The target is a bacterial DUF4258 domain-containing protein.

Target sequence: MSFYISRHAAEKLQQRRIPEDLLDAVLQNPQQIIDDSDGAKIYQSQVLFPNGKLYLLRAVVYERTQPLIVSMVYKTTQISRYWRSE

Starting nanobody, numbered sequentially along its chain: QVQLVESGGGLVQAGGSLRLSCAASGRTSDIIIMGWFRQAPGKEREFVAVVFVPASYTDYAHSVKGRFTISRDNAKNTVYLQMNSLKPEDTAVYYCAVERFTSSSRGYYYWGQGTQVTVSS

Predicted complex (target, then binder):
């Protein structure tokens, strides 16, 4: 799948120190995809960052376009808050 | 190109409210983000709030969360910023910004000319 990274998401990558290769991995092979409001999805994976810490990396993706649009990205250590259990 | 006209700025006492408006015209069919940034004297322009147009997703700077609300009117290509509980630290020129989705896959903002907001103590 191809993705368009919005300017907002690109700025969040820089501000939040999220390596682009980690985002690409989540977009290409997310561990979970969660429905969000208004046709958006959350692509998310638990990812070991270069600083050695485990984060949940989350991307807000609008899927009704070609290419898909990434509107926002962020990471959190509060994994249990967002992680879906089977 | 797209043209942006901001309005609604002015002088207000601390604790007060203002509502900013930004009307987009010209090439508006592919707008995917509308938002607000601000620049205080001697500081860099900083993010305030955005709305992702196709899905109505919003995001806010931490410093304004809970006080400012972004909204839009799709029919008029207009974005609003309702600013409540204003503080002297909110004093800045507020800029409307939009991003159009294009085939070039380049993400950049078109900018308005700005509107002054001054919050007196």
């Amino acid at each position: 799948m191809s993705f368009y990274i919005s300017r907002h998401a690109a700025e969040k990558l820089q501000q939040r120190r999220i390596p682009e290769d980690l985002l690409d991995a989540v977009l290409q092979n997310p561990q979970q995809i969660i429905d969000d409001s208004d046709g958006a999805k959350i692509y998310q994976s638990q990812v070991l960052f270069p600083n050695g810490k485990l984060y949940l990396l989350r991307a807000v993706v609008y899927e009704r376009t070609q290419p898909l649009i990434v509107s926002m990205v962020y990471k959190t250590t509060q994994i249990s808050r967002y992680w879906r259990s089977e | 190109q797209v043209q942006l006209v901001e309005s609604g700025g002015g002088l207000v006492q601390a604790g007060g409210s203002l509502r900013l408006s930004c009307a987009a015209s010209g090439r508006t069919s592919d707008i995917i983000i509308m938002g607000w940034f601000r620049q205080a004297p001697g500081k860099e322009r900083e993010f305030v709030a955005v709305v992702f147009v196709p899905a109505s997703y919003t995001d806010y700077a931490h410093s304004v969360k809970g006080r400012f609300t972004i909204s839009r009117d799709n029919a008029k290509n207009t974005v609003y910023l309702q600013m409540n509980s204003l503080k002297p630290e909110d004093t800045a020129v507020y800029y409307c910004a939009v991003e159009r989705f294009t085939s070039s896959s380049r993400g950049y903002y078109y900018w308005g000319q700005g509107t002054q907001v001054t919050v007196s103590s």

Every structure and binding outcome described here was computed rather than measured.

The first mutant combined Ile32Trp and Gly107Glu. Binder Ile32, in CDR1, had packed against target Tyr4 and Ile69, while Gly107, in CDR3, had grazed target Tyr4 and Arg7. At a glance, the pair seemed to hurt predicted binding greatly. No reliable bound arrangement emerged, so contacts could not show whether bulk or charge was responsible. The starting design remained the running best.

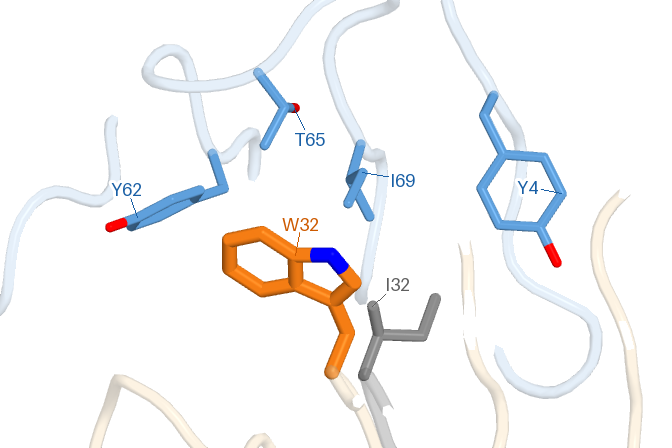
Ile32Trp near target Tyr4, Tyr62 and Ile69, with the old side chain gray, the new one orange and target residues blue. The close-ups each come from a single predicted structure, whose polar contacts are dashed; only those that persist from model to model count as bonds in the text.

The next mutant carried Ile33Val, Pro54Arg and Tyr109Asn, one in each CDR. Ile33 had brushed target Ser6 and His8, Pro54 had rested on target Tyr62, and Tyr109 had lain against target Arg7. Following these changes, the binder was predicted to bind far more weakly. It could not be placed with confidence, leaving the cause unresolved.

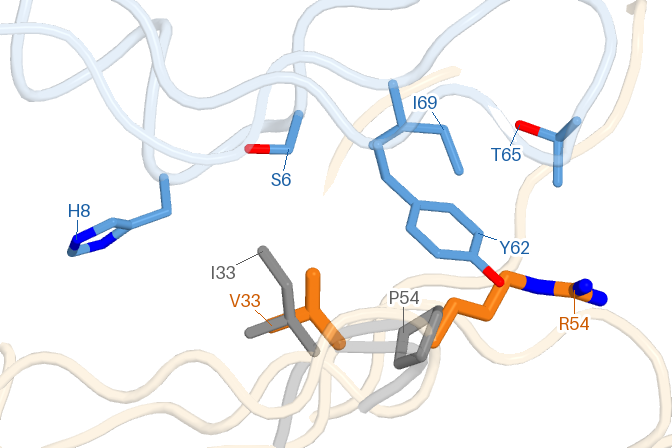
Pro54Arg and Ile33Val near target Ser6, His8 and Tyr62.

Tyr57Arg came with Ser105Thr and Tyr108Ser. In CDR2, Tyr57 had covered the target's strand residues Val60 and Met72; the two CDR3 residues had only skimmed target Tyr4 and Arg7, respectively. This form was predicted to grip the target more tightly and became the running best. Arg57 kept both packing partners and added a salt bridge to target Asp36, while binder Phe101 gained contact with target Thr65. Thr105 and Ser108 stayed peripheral. Arginine, with a hydrocarbon stem for packing and a charged tip, was the likeliest contributor, although it was not tested alone.

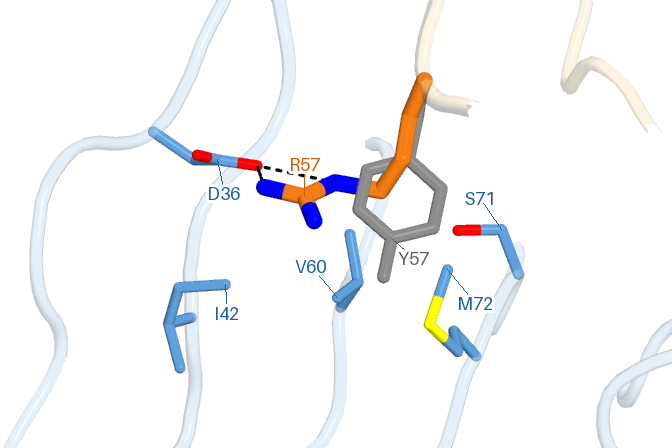
Tyr57Arg among target Asp36, Val60 and Met72.

On that background came Arg57Lys, Glu99Pro and Phe101Met. Arg57 had bridged to target Asp36. In CDR3, Glu99 had hydrogen-bonded to target Tyr4 and the Arg7 backbone, and Phe101 had nestled among target Tyr4, Thr65, Pro67 and Ile69. The set appeared to damage predicted binding severely. No dependable complex resulted. Proline cannot reproduce a carboxylate's hydrogen bonds, which offered one possible explanation.

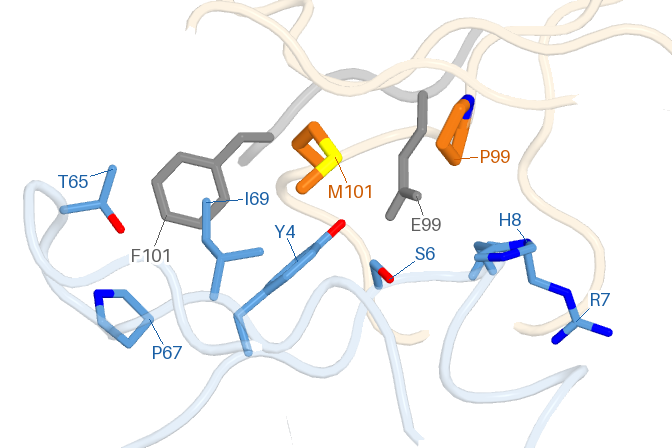
Phe101Met and Glu99Pro, laid onto the earlier design's pose, near target Tyr4, Arg7 and Ile69.

Arg100Lys, Phe101His and Tyr109His all lay in CDR3. Arg100 had grazed target Tyr4, Phe101 had covered the patch around target Tyr4 and Ile69, and Tyr109 had leaned on target Arg7. After these changes, modelled binding was much weaker. The binder's position was uncertain, but a polar histidine may have suited that largely nonpolar patch poorly.

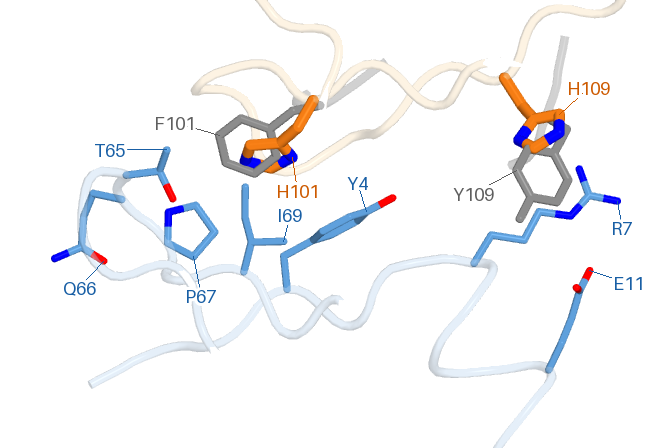
Phe101His and Tyr109His near target Tyr4, Arg7 and Ile69.

Ile32Val was paired with Arg106Lys. Ile32 had packed against target Tyr4 and Ile69, whereas Arg106, in CDR3, had scarcely reached that tyrosine. This form was predicted to hold the target far less tightly. Lys106 made a salt bridge to target Glu20, but Val32 now only brushed its partners, and binder Phe101 lost target Thr65. The lost packing may have outweighed the new charge pair.

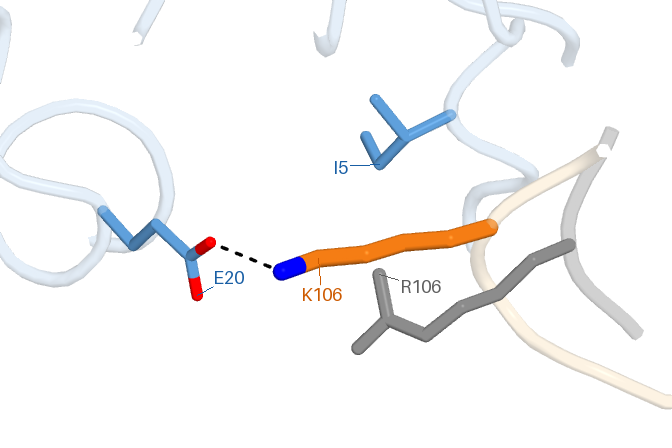
Arg106Lys beside target Ile5 and Glu20.

Another mutant joined Phe52Leu, Arg57Asn and Phe101Trp. Phe52, in CDR2, had contacted target Tyr62, Ile69 and Ser71; Arg57 had spanned target Asp36, Val60 and Met72; and Phe101 had filled the target's Tyr4 patch. The trio seemed very harmful to predicted binding. Leu52 touched target Ser71 and Met72, Asn57 offered only a hydrogen bond to target Asp36, and Trp101 retained target Tyr4 and Pro67. Losing the salt bridge and the packing around target Ile69 plausibly both mattered.

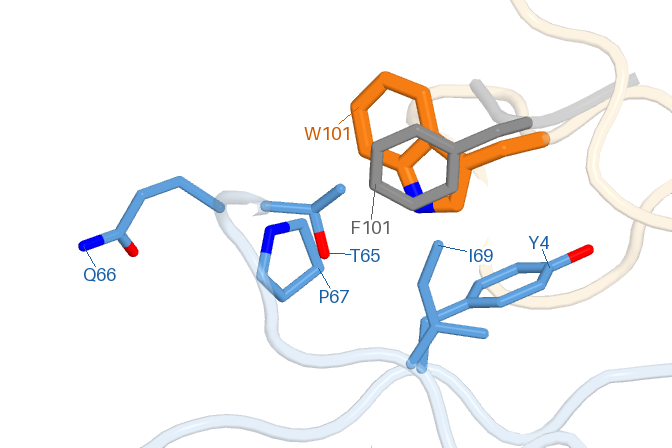
Phe101Trp near target Tyr4, Pro67 and Ile69.

Thr58Ser, Gly107Asn and Ser108Arg altered the rim of the interface. Thr58, in CDR2, had no steady partner, Gly107 had skimmed target Tyr4, Ile5 and Arg7, and Ser108 had brushed that arginine. Following these changes, the binder was expected to bind much more weakly. Ser58 grazed target Met72, and neither new CDR3 residue made lasting contact. Such small differences explained little, though the loop may have needed glycine's conformational freedom.

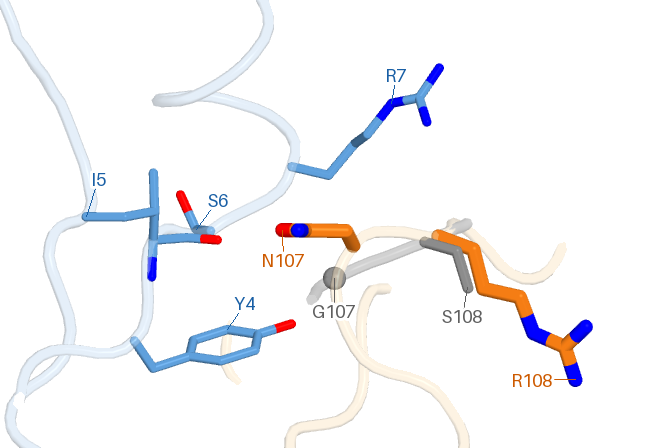
Gly107Asn and Ser108Arg near target Tyr4, Ile5 and Arg7.

Phe52Trp accompanied the reversion Arg57Tyr. Phe52 had sat against target Tyr62, Ile69 and Ser71, and Arg57 had paired with target Asp36. This form had a far looser predicted grip. Trp52 lost target Tyr62, binder Phe101 lost target Thr65, and Tyr57 covered target Val60 and Met72 without a salt bridge. The result was consistent with a useful role for arginine, although tryptophan could also have been costly.

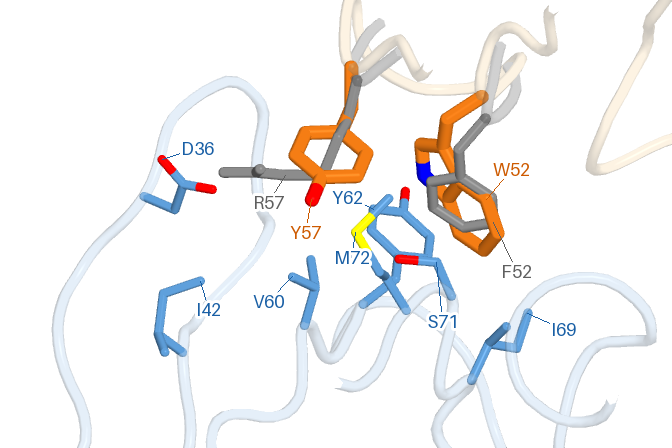
Phe52Trp and Arg57Tyr among target Asp36, Val60, Tyr62, Ile69 and Met72.

Ile32Trp returned, now with Thr58Tyr. Ile32 had rested on target Tyr4 and Ile69, while Thr58 had made no stable contact. The combination appeared to impair predicted binding sharply. Yet Trp32 kept both partners and reached target Ser6, Tyr62 and Ser71, with Tyr58 still unengaged. Binder Phe52 gained target Met72 and binder Tyr109 bonded to the target's His8 backbone, although binder Phe101 lost target Thr65. These mostly broader contacts did not explain the decline.

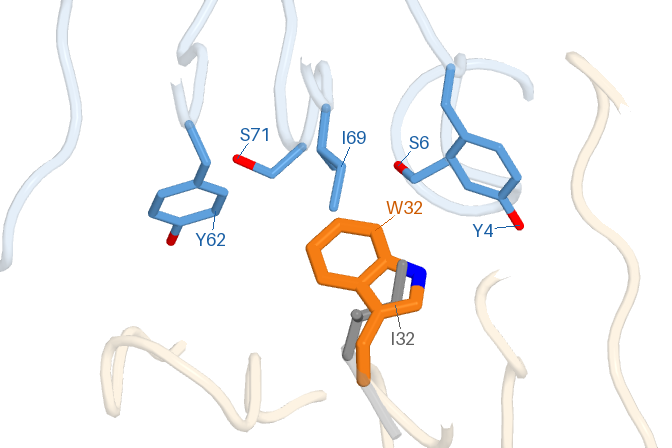
Ile32Trp among target Tyr4, Ser6, Tyr62, Ile69 and Ser71.

Next came Phe52His, Glu99Gln and Tyr109Gln. Phe52 had packed around target Ile69, Glu99 had bonded to target Tyr4 and the Arg7 backbone, and Tyr109 had flanked that arginine. With these changes, computed binding was far weaker. No trustworthy placement was found. Giving up two large rings and a negative charge may have removed too much support.

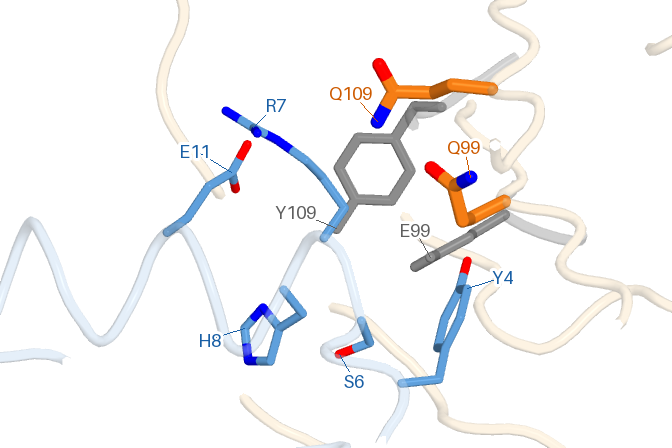
Glu99Gln and Tyr109Gln, laid onto the earlier design's pose, near target Tyr4, Arg7 and Glu11.

Phe101Tyr, Thr105Trp and Tyr109Glu reshaped CDR3. Phe101 had covered the target's Tyr4 patch, Thr105 had grazed its edge, and Tyr109 had lain along target Arg7. This form was predicted to grip much less tightly. It yielded no convincing complex, and thus no evidence that glutamate could replace ring packing with a salt bridge.

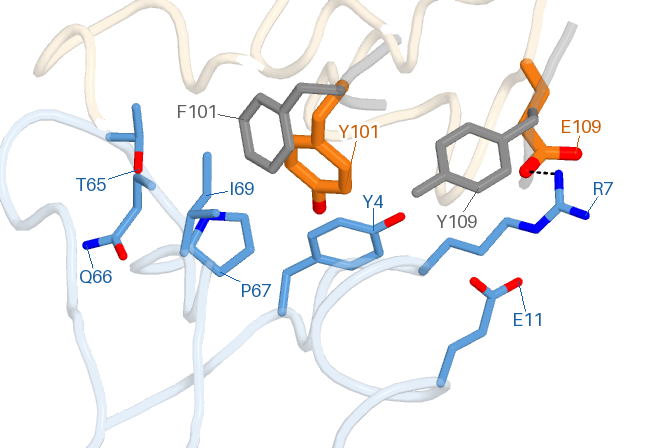
Phe101Tyr and Tyr109Glu near target Tyr4, Arg7, Glu11 and Ile69.

Arg57Leu and Glu99Trp exchanged charged residues for hydrophobic ones. Arg57 had engaged target Asp36, and Glu99 had bonded to target Tyr4 and the Arg7 backbone. The exchange seemed to hurt predicted binding greatly. The bound arrangement was uncertain, perhaps because neither replacement could recreate those polar links.

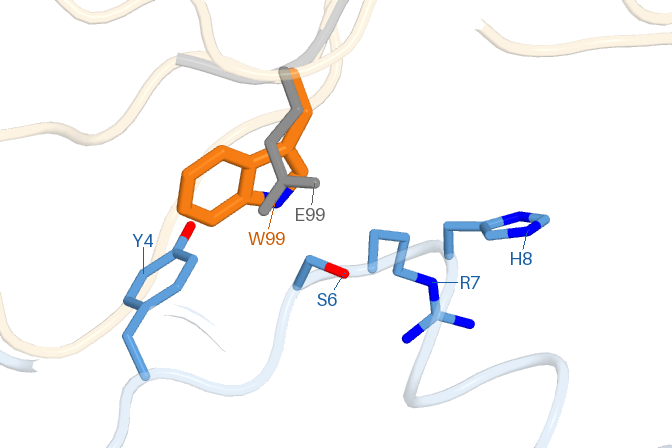
Glu99Trp, laid onto the earlier design's pose, near target Tyr4, Ser6, Arg7 and His8.

Glu99Asp and Phe101Leu made two CDR3 side chains smaller. Besides hydrogen bonding, Glu99 had packed along target Tyr4, Ser6 and Arg7; Phe101 had touched target Tyr4, Thr65, Pro67 and Ile69. Following these changes, the binder was predicted to bind more strongly and became the running best. Asp99 preserved the hydrogen bonds, and Leu101 kept target Tyr4 and Ile69. In this design, binder Thr105 and Gly107 bonded backbone to backbone with target Ile5, and binder Arg106 bridged to target Glu20. The smaller residues may have let the loop settle along the target's strand, though neither could be credited alone.

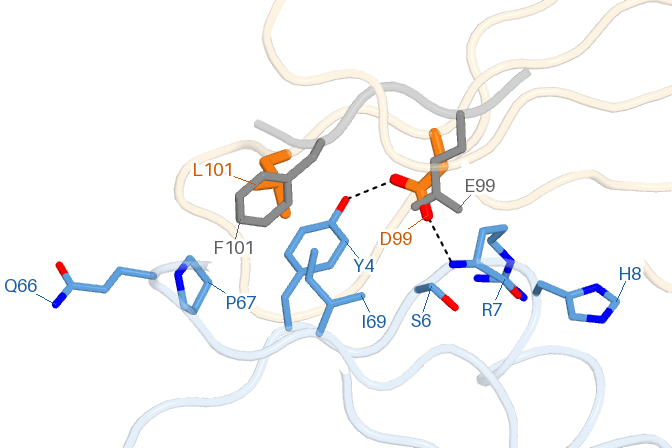
Glu99Asp and Phe101Leu near target Tyr4, Arg7 and Ile69.

That design then received Ile33Glu, Pro54Ile and Ala55Gly. Ile33 had brushed target Ser6 and His8, Pro54 had met target Tyr62, and Ala55 had contacted target Asp38 and Tyr62. This form was predicted to grip about as tightly, so the running best stood. Glu33 bonded to the target's His8 backbone, and Ile54 added a backbone hydrogen bond to target Tyr62 and packing against target Thr65. However, Gly55 hardly reached its partners and binder Leu101 lost target Ile69, so gains and losses may have cancelled.

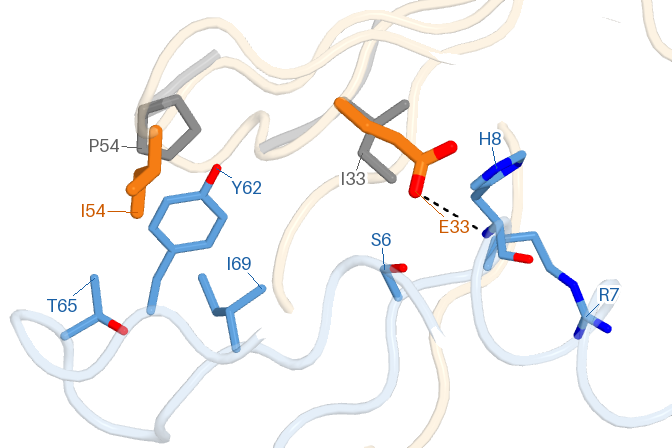
Pro54Ile and Ile33Glu near target His8, Tyr62 and Thr65.

Leu101Pro, Arg106Ala and Tyr109Trp followed. Leu101 had covered target Tyr4 and Ile69, Arg106 had engaged target Ile5 and Glu20, and Tyr109 had rested on target Arg7. The set appeared to weaken predicted binding markedly. Trp109 extended to His8 and Glu11 on the target's helix, hydrogen-bonding to the latter, but Pro101 lost target Ile69 and Ala106 lost the salt bridge. Those losses may have exceeded any gain at the helix.

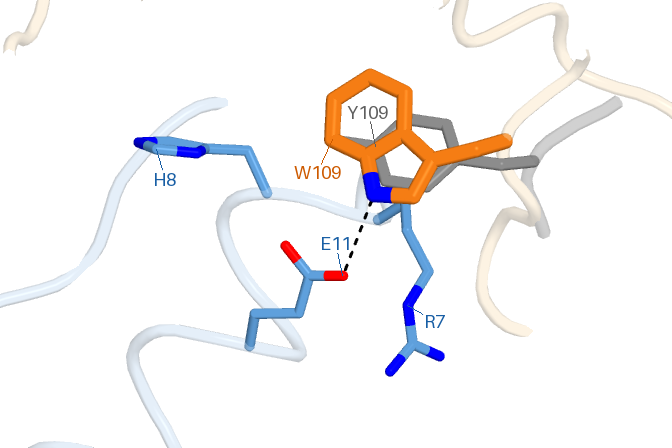
Tyr109Trp beside target Arg7, His8 and Glu11.

Leu101Phe was combined with Thr105Ile and Arg106Gly. Leu101 had touched target Tyr4 and Ile69, Thr105 had bonded to the target's Ile5 backbone, and Arg106 had paired with target Glu20. After these changes, predicted binding was much weaker. Phe101 met target Tyr4 and Pro67, but the salt bridge vanished, as did the backbone bonds from binder positions 105 and 107. The loop had probably slipped off the strand.

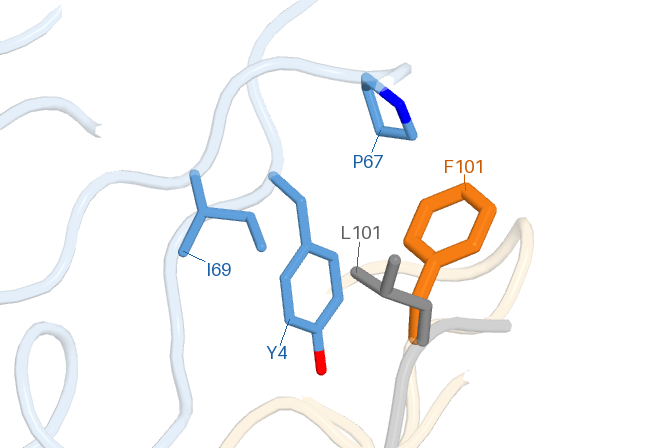
Leu101Phe near target Tyr4, Pro67 and Ile69.

Ile33Asp, Pro54Ile and Arg106Lys formed another mutant. Ile33 had skimmed target Ser6 and His8, Pro54 had leaned on target Tyr62, and Arg106 had contacted target Ile5 and Glu20. This form had roughly the same predicted grip, and the running best was kept. Asp33 stayed marginal, while Ile54 and Lys106 reproduced their predecessors' contacts, which plausibly explained the similar result.

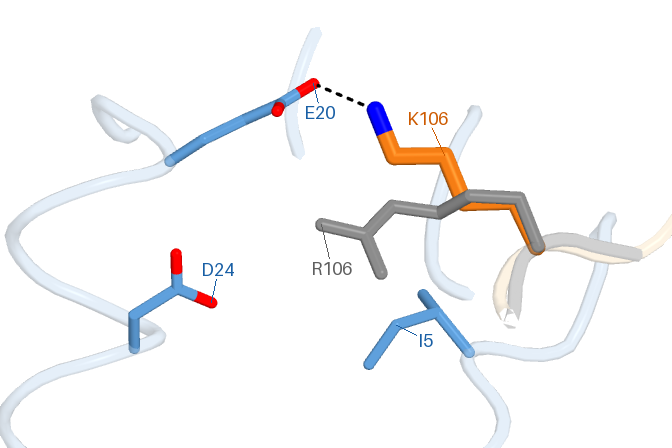
Arg106Lys near target Ile5, Glu20 and Asp24.

The best design overall carried Tyr57Arg, Glu99Asp, Phe101Leu, Ser105Thr and Tyr108Ser. It was predicted to bind far better than the starting nanobody, with moderate confidence in its modelled interface.

Final sequence: QVQLVESGGGLVQAGGSLRLSCAASGRTSDIIIMGWFRQAPGKEREFVAVVFVPASRTDYAHSVKGRFTISRDNAKNTVYLQMNSLKPEDTAVYYCAVDRLTSSTRGSYYWGQGTQVTVSS

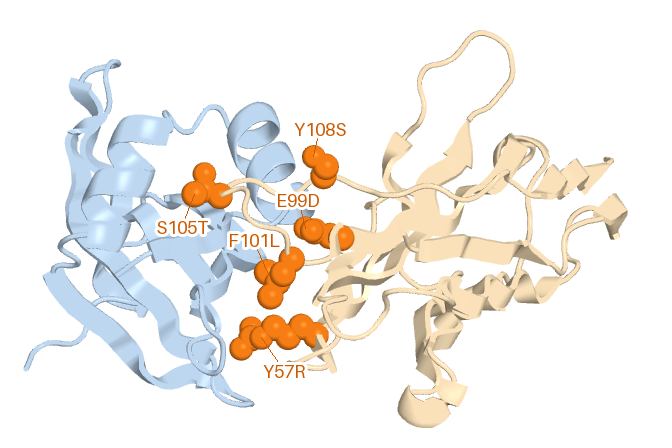
The whole final complex, with the target pale blue, the binder pale orange and side chains that differ from the start as orange spheres.

For this target, the predictions favored arginine at binder position 57 facing target Asp36, an acid at 99 bonding to target Tyr4 and the Arg7 backbone, and a positive side chain at 106 reaching target Glu20. Aspartate at 99 did best together with a compact hydrophobic leucine at 101, with the backbone of binder residues 105 and 107 lying along target Ile5. The preferred packing residues were Ile32 against target Tyr4 and Ile69, Phe52 against target His8 and Ser71, and Tyr109 against target Arg7. Binder Phe47, Val50 and Asp59 also surrounded target His8, with Asp59 bridging to target Lys12, but were never varied.

Binder positions 33, 54 and 55 tolerated some variation. The predictions disfavored mutants that removed the charge at 57, 99 or 106, resized Ile32, or replaced Phe52, Gly107 or Tyr109, although each such change came with others. Tryptophan was likewise a poor bet, since every mutant that introduced it fared far worse, even where it reached more of the target.